A proline in a loop of CutA, a bacterial divalent-cation tolerance protein, lies beside a helical surface of mixed nonpolar, polar and charged side chains. Together they form the site addressed here by a nanobody. All structures and binding effects that follow are computed, and none has been measured.

The target sequence is MTGVEITLITVPTLEVGRTIADALVGERLAACVNILPGLVSIYRWEGAVEEDAEWLLIVKGAATRRAELEARVRQLHPYDEPEVLVIEVTDGSQSYLKWVLDESDVPSRE

The starting nanobody is EVQLVESGGGLVQAGGSLRLSCVASGISFGLDFMAWYRQPPGNERDWVATIVGDRINYADSVKGRFTVSRDNAKNTLYLQMNSLEPEDTATYYCWDISRRIWGQGTLVTVSS

Predicted starting complex, target first:
Amino acid sequence: MTGVEITLITVPTLEVGRTIADALVGERLAACVNILPGLVSIYRWEGAVEEDAEWLLIVKGAATRRAELEARVRQLHPYDEPEVLVIEVTDGSQSYLKWVLDESDVPSRE
Amino acid sequence: EVQLVESGGGLVQAGGSLRLSCVASGISFGLDFMAWYRQPPGNERDWVATIVGDRINYADSVKGRFTVSRDNAKNTLYLQMNSLEPEDTATYYCWDISRRIWGQGTLVTVSS
């Protein structure tokens, strides 16, 4: 148990992705967000198979902030059923894991 | 059925101002996930501004000159464009991010 989690978020545009990333890092809900282009999403929606070009956010943060992070993402995500999935980080470089916790295991201050 | 209709485009001299409107019909929720794009003649659509929840962001080329606002009672998104330059000449589109719906566009021509 490292106390670090990766949250995967799929977004419809780079601008939405940048907005979410800026909010999560600036509000210290995450230490880092990577934004990956080139995602092709194929999914079933309302009886049809849809295909969209999308972006993937890889969010690194403290597990203690999970609920607040998810709530903030729902406020900023344009979809009713957004893809927000959490993966527990079981191991990693100690200095990087510490940095993630230091930057996201502390609520926003005035 | 959701439809977006832009209006307010026209011919204006450099340095002038215009306010564009985007009226949304058939929407049962507010305008919390909307964008403005523009397509200059012979070019691809460029991003202008985005509303994402409580955050509003602008392209560097229009920051300080353009302002997005909305009137949820009228289901209308606005783009106030000040200090217009000939480079702002384009067809302007509103975009519903959640529903992936474009409006039909309104032409803005800025003469020197």

Residues are numbered sequentially along each chain, without an antibody numbering scheme. In the starting model, the nanobody's CDR2 lies across the target's helices, while Phe33 of CDR1 and Ile97 and Ser98 of CDR3 gather around the target's Pro78. Every swap is made in the nanobody, on the running best, and its contact partners are target residues.

Consider Asp54Asn, in CDR2, where the aspartate forms a salt bridge with Arg72. Relative to the starting design, the predicted affinity is lowered. No reliable binding geometry emerges. Asparagine is similar in size but neutral, which suggests that the charge matters.

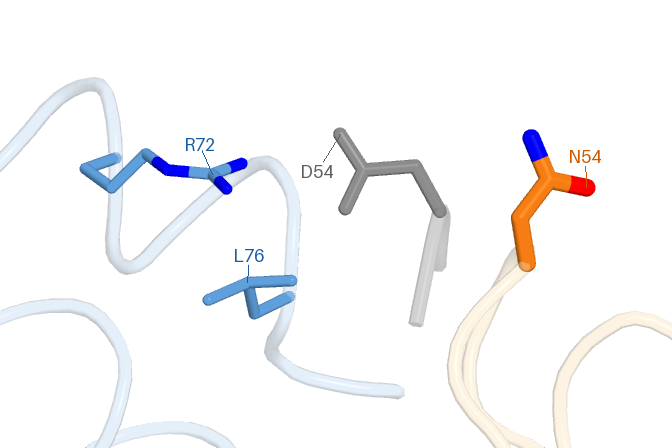
Asp54Asn near the target's Arg72 and Leu76, with the old side chain gray, the new one orange and target residues blue. These views use one predicted model apiece and draw its polar contacts as dashes; the text counts only contacts that most of the models share.

Asp54Glu replaces the same partner of Arg72 with a longer acid. The modelled interface is plausibly less stable, and the placement of the nanobody is again uncertain. Charge alone is evidently insufficient: the shorter aspartate may hold its carboxylate at the distance this site needs.

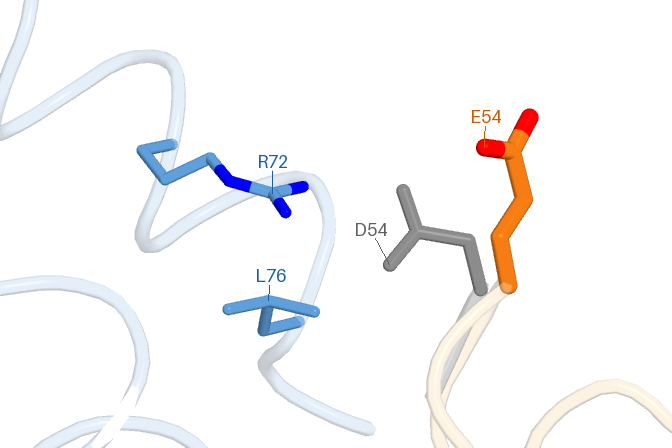
Asp54Glu with the target's Arg72 and Leu76.

Phe33Leu/Arg55Lys changes two loops. Phe33 rests against Leu76, His77 and Pro78, while Arg55 of CDR2 touches Thr19 and Ala23 and pairs with Glu27, close to the like charge of Arg72. The binder bearing both swaps is predicted to stick worse than the running best. It has no dependable pose, and this design alone cannot apportion the loss.

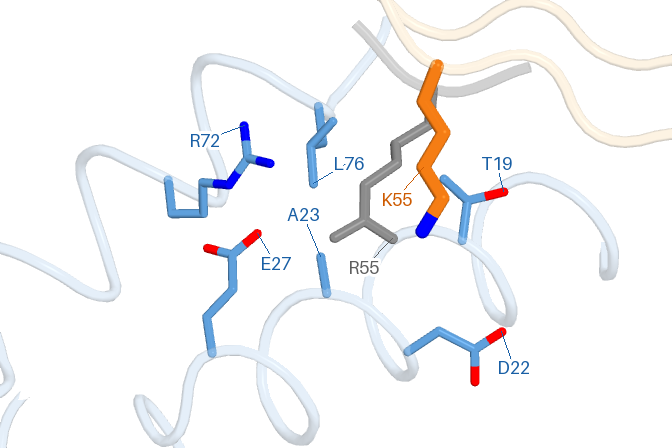
Arg55Lys, laid onto the earlier design's pose, with the target's Thr19, Ala23, Glu27 and Arg72.

Consider Val52Gln, in CDR2, where valine sits against Val16, Thr19 and Leu76. The computed affinity is raised, and this design becomes the running best. Glutamine keeps contact with Val16 and Thr19 while hydrogen bonding to Thr19 and the backbones of Val16 and Leu76. Nearby, the binder's Arg55 now meets Leu76. The longer side chain probably fills the space better while finding partners for its amide.

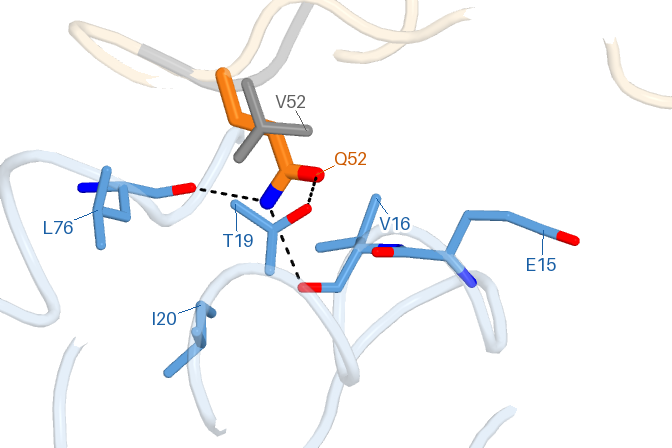
Val52Gln among the target's Val16, Thr19, Ile20 and Leu76.

Ser98Arg alters a serine that touches Pro78 and hydrogen bonds to its backbone. The predicted interface is plausibly less stable. Arginine preserves both interactions without gaining a partner, and the binder's Arg100 picks up contact with the target's Asp52. These contacts do not explain the decline.

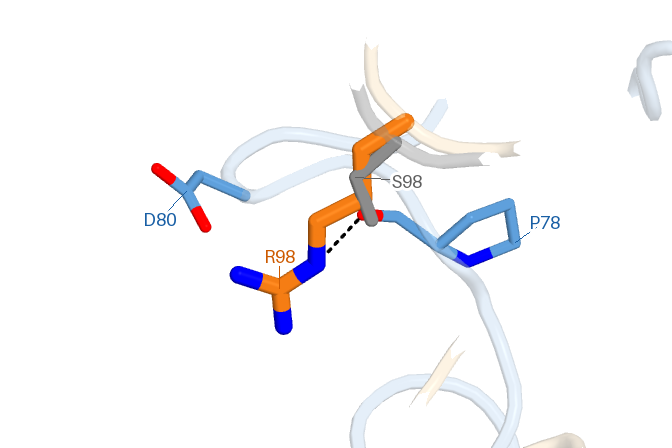
Ser98Arg beside the target's Pro78 and Asp80.

Arg55Lys now appears alone, replacing an arginine that touches Thr19, Ala23 and Leu76 and bridges to Glu27. This binder is expected to stick about as well as the running best, which is retained. Lysine loses Ala23 but keeps both the salt bridge and the unfavorable proximity to Arg72. Its tolerance here points to Phe33Leu as the likelier cause of the earlier pair's decline.

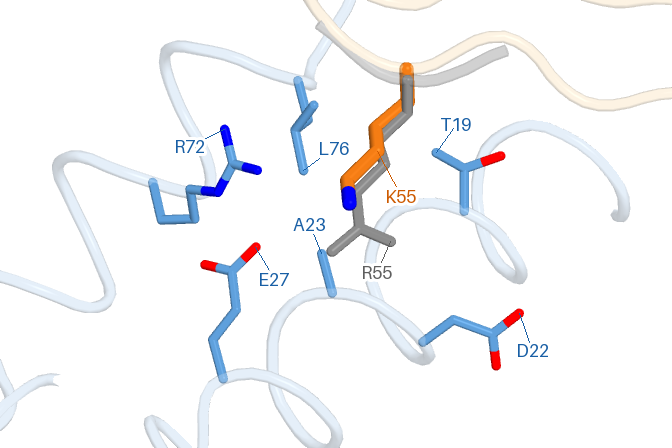
Arg55Lys with the target's Thr19, Ala23, Glu27, Arg72 and Leu76.

Consider Phe33Asp, which removes the ring lying against Leu76, His77 and Pro78. The predicted affinity is sharply lowered, and the complex cannot be modelled with confidence. A short acid probably covers this patch poorly, and burying it would mean stripping water from a charge.

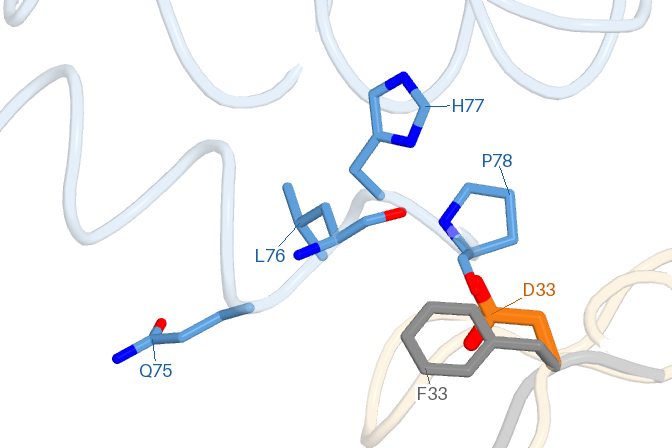
Phe33Asp, laid onto the earlier design's pose, near the target's Leu76, His77 and Pro78.

Phe33Ser/Arg55Tyr/Arg100Lys replaces that same ring, the arginine paired with Glu27, and a CDR3 arginine that hydrogen bonds to Tyr79. The computed interface is plausibly much less stable. No trustworthy arrangement is found. Loss of the phenylalanine could suffice, but the swaps are not separated here.

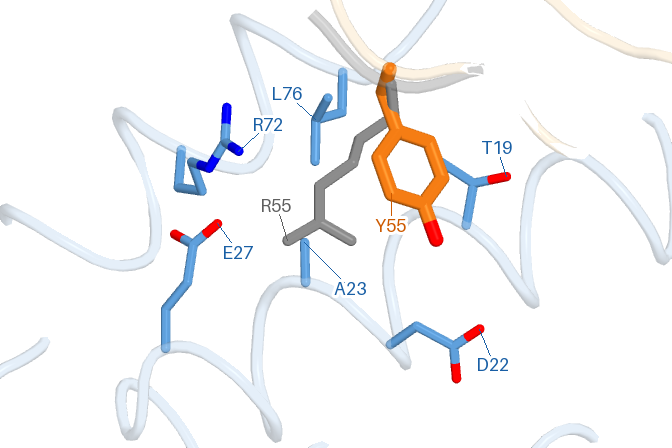
Arg55Tyr, laid onto the earlier design's pose, near the target's Thr19, Ala23, Glu27 and Arg72.

Gln52Leu/Gly53Tyr exchanges the glutamine hydrogen bonded to Val16, Thr19 and Leu76, along with a glycine that only grazes Gln75. The binder is predicted to stick better than the running best, and both swaps are carried forward. Leu52 nestles among Val16, Thr19, Ile20 and Leu76, and Tyr53 lies against Gln75. The binder's Asn57 gains contact with Thr19 and a hydrogen bond to Asp22, while Arg55 leaves Thr19. Broader packing may outweigh the lost hydrogen bonds, though neither swap can take sole credit.

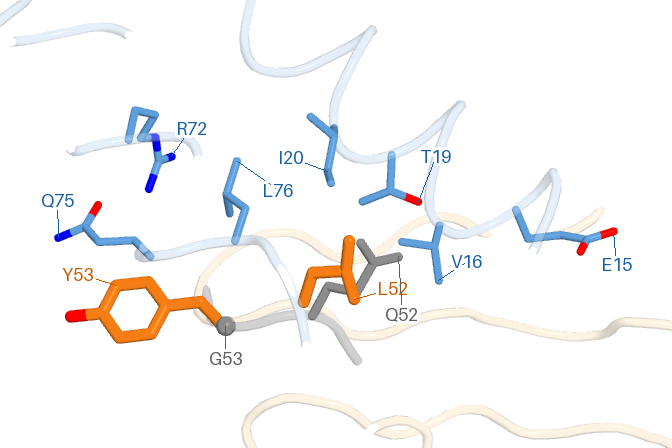
Gln52Leu/Gly53Tyr with the target's Val16, Thr19, Ile20, Gln75 and Leu76.

Consider Leu52Thr, in the pocket formed by Val16, Thr19, Ile20 and Leu76. The modelled affinity is greatly lowered. Threonine only brushes Val16, Thr19 and Leu76, and the binder's Asn57 loses its packing against Thr19 and its bond to Asp22. Small gains at binder positions 53, 55 and 98 do not compensate. Threonine is probably too short to fill the pocket.

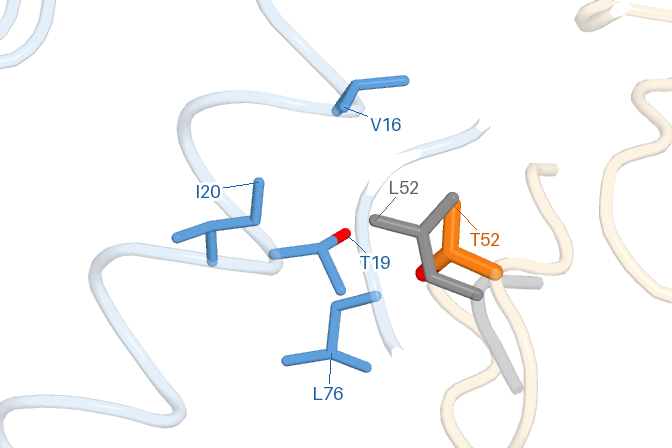
Leu52Thr among the target's Val16, Thr19, Ile20 and Leu76.

Leu52Glu/Arg55Tyr replaces the pocket leucine and the arginine that touches Ala23 and Leu76 and pairs with Glu27. The predicted interface is plausibly far less stable, with no well-defined pose. A pocket that accepts neutral glutamine may reject a buried negative charge, although the tyrosine could also contribute.

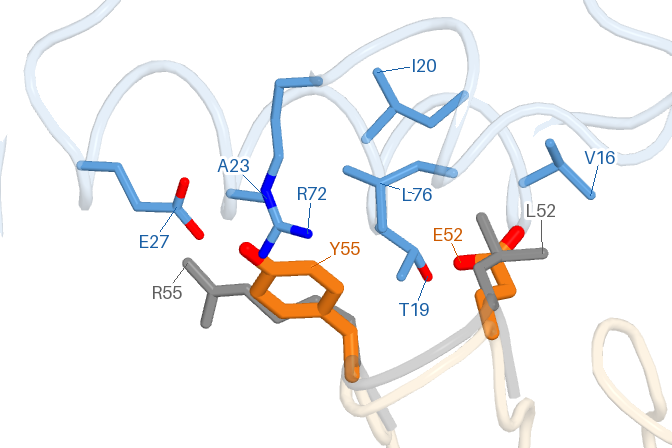
Leu52Glu/Arg55Tyr, laid onto the earlier design's pose, with the target's Val16, Ile20, Glu27 and Leu76.

Ser98Gly removes the side chain of the residue hydrogen bonded to the Pro78 backbone. This binder is expected to stick about as well as the running best, and serine is kept. Glycine makes only glancing contact with Pro78 and Tyr79, so the serine's hydrogen bond appears to contribute little.

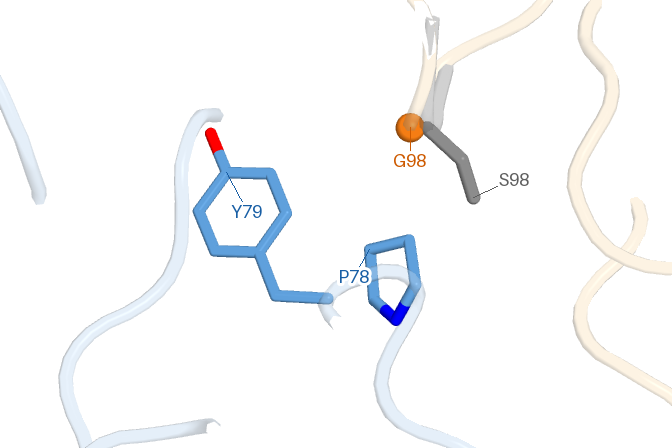
Ser98Gly beside the target's Pro78 and Tyr79.

Consider Tyr53Asp/Arg55Phe/Arg100Lys. Tyr53 lies against Gln75, Arg55 pairs with Glu27, and Arg100 engages Tyr79 and the target's Asp52. The predicted affinity is neither raised nor lowered appreciably, and the running best stands. Asp53 hydrogen bonds to Gln75, Phe55 covers Thr19, Asp22 and Ala23, and Lys100 scarcely reaches Tyr79. The binder's Tyr37, Thr50 and Asp54 gain contacts with Glu15, Thr19 and Gln75, respectively. Gains may offset losses, but neither arginine's salt bridge seems indispensable.

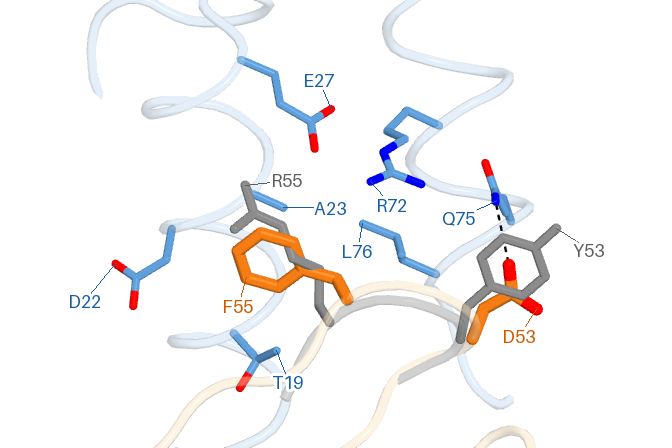
Tyr53Asp/Arg55Phe with the target's Thr19, Asp22, Ala23 and Gln75.

Phe33Ser, on its own, takes the ring away from Leu76, His77 and Pro78. The modelled interface is plausibly much less stable, and the nanobody finds no convincing position. Since a small neutral residue fares badly, as aspartate does, the missing aromatic surface is the likely common cause.

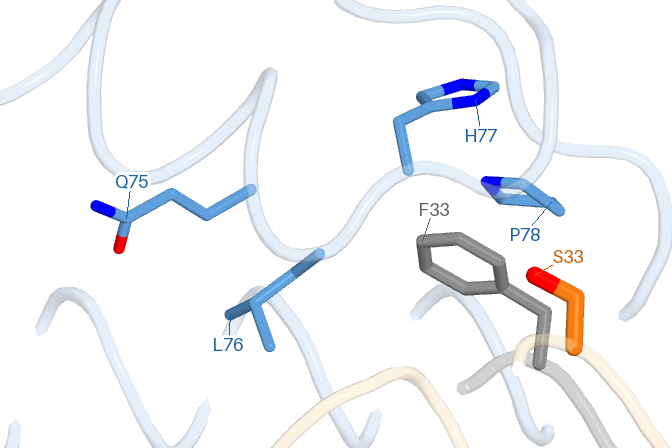
Phe33Ser near the target's Leu76, His77 and Pro78.

Leu52Met puts another hydrophobic residue in place of the leucine touching Val16, Thr19, Ile20 and Leu76. The binder is predicted to stick far worse than the running best. Methionine keeps Val16, Thr19 and Ile20 but misses Leu76, and the binder's Asn57 again loses its packing against Thr19 and its bond to Asp22. Shape seems to matter as well as hydrophobicity: leucine and glutamine both span the gap from Val16 to Leu76, which methionine does not.

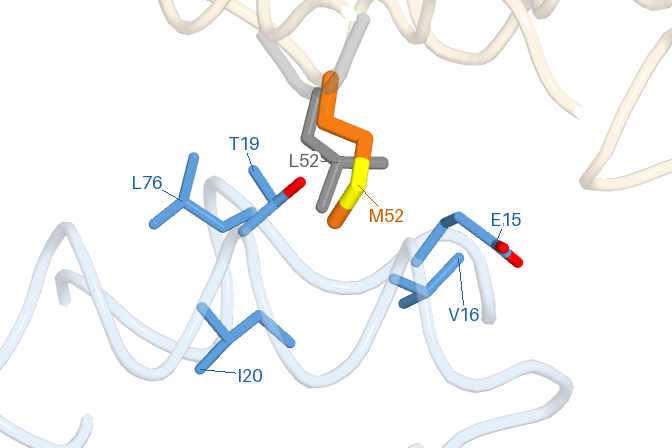
Leu52Met among the target's Val16, Thr19, Ile20 and Leu76.

Consider Phe33Met/Thr50Ser/Asp54Trp, which replaces the ring beside Pro78, a CDR2 threonine skimming Glu15 and Thr19, and the partner of Arg72. The computed affinity is steeply lowered, and the binding mode is unresolved. Positions 33 and 54 have each proved sensitive alone, so either could be responsible, and nothing can be concluded about Ser50.

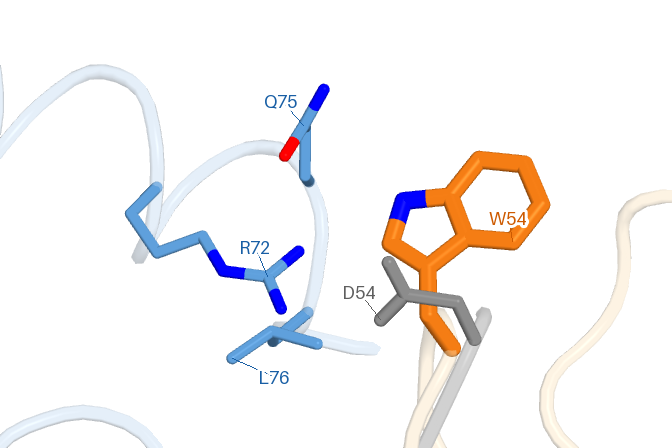
Asp54Trp, laid onto the earlier design's pose, near the target's Arg72, Gln75 and Leu76.

Arg55Met replaces the arginine that touches Ala23 and Leu76 and sits between Glu27 and Arg72. The predicted interface is plausibly more stable, and this design becomes the running best. Methionine retains Ala23 and Leu76, giving up the salt bridge together with the repulsion from Arg72. The positive charge may have cost more than it earned, which fits the lack of change with lysine.

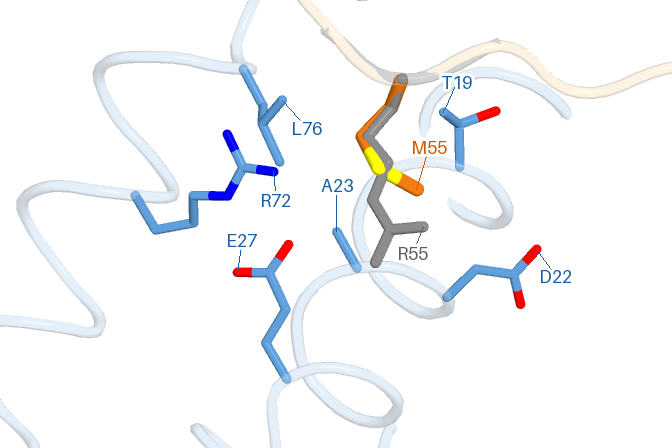
Arg55Met with the target's Ala23, Glu27, Arg72 and Leu76.

Met55Phe/Asn57Gly/Ser98Arg replaces that methionine against Ala23 and Leu76, the CDR2 asparagine hydrogen bonded to Thr19 and Asp22, and the serine bonded to the Pro78 backbone. The binder is predicted to stick better than the running best, and all three swaps are kept. Phe55 spreads over Thr19, Asp22 and Ala23, while Gly57 hardly meets Thr19. Arg98 touches Pro78, keeps the backbone bond and forms a salt bridge with Asp80. Elsewhere, the binder's Thr50 settles against Thr19, Trp95 leaves Thr13, and Arg100 loses its bond to Tyr79. Glycine may make room for the ring, and the Asp80 bridge was absent when Ser98Arg alone scored a loss, but the gain can be assigned only to the combination.

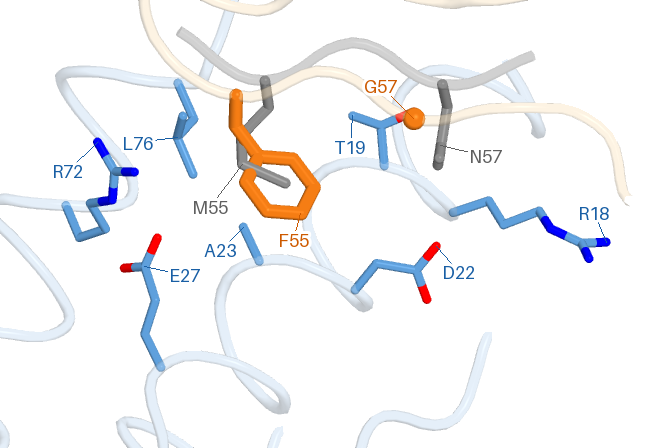
Met55Phe/Asn57Gly with the target's Thr19, Asp22, Ala23 and Leu76.

This design is the best overall. It differs from the start by Val52Leu/Gly53Tyr/Arg55Phe/Asn57Gly/Ser98Arg, has a confidently modelled interface, and is predicted to bind far better.

Its sequence is EVQLVESGGGLVQAGGSLRLSCVASGISFGLDFMAWYRQPPGNERDWVATILYDFIGYADSVKGRFTVSRDNAKNTLYLQMNSLEPEDTATYYCWDIRRRIWGQGTLVTVSS

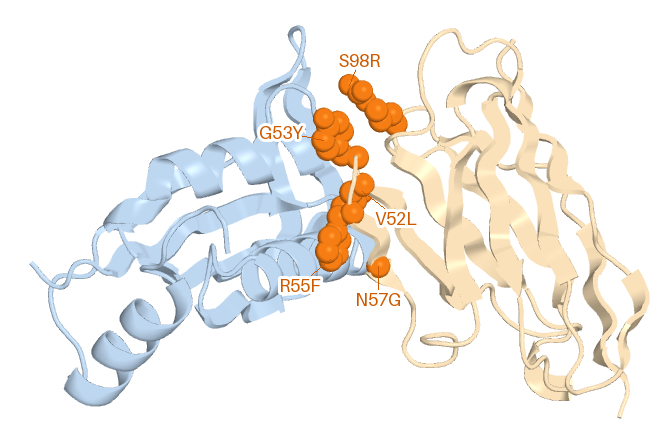
The whole final complex, with the target pale blue, the binder pale orange and side chains that differ from the start as orange spheres.

The predictions favor a binder that holds Phe33 against the target's Leu76, His77 and Pro78, and presents the short acid Asp54 to Arg72. No design that changes either is predicted to bind as well. At position 52 they favor a side chain that fits snugly between Val16, Thr19, Ile20 and Leu76, with leucine the best supported and glutamine an improvement on valine. Position 55 prefers a neutral, hydrophobic residue over Ala23: methionine, or phenylalanine in the company of Gly57 and Arg98.

Around this core, Tyr53 covers Gln75, and Arg98 appears useful only in a setting where it reaches Asp80. Trp47 against Glu15 and Ile97 against Val16 and Pro78 also contribute contacts, but are untested. The predictions argue against small or charged residues at 33, a neutral or longer residue at 54, threonine, methionine and probably glutamate at 52, and a positive charge at 55, close to the target's Arg72.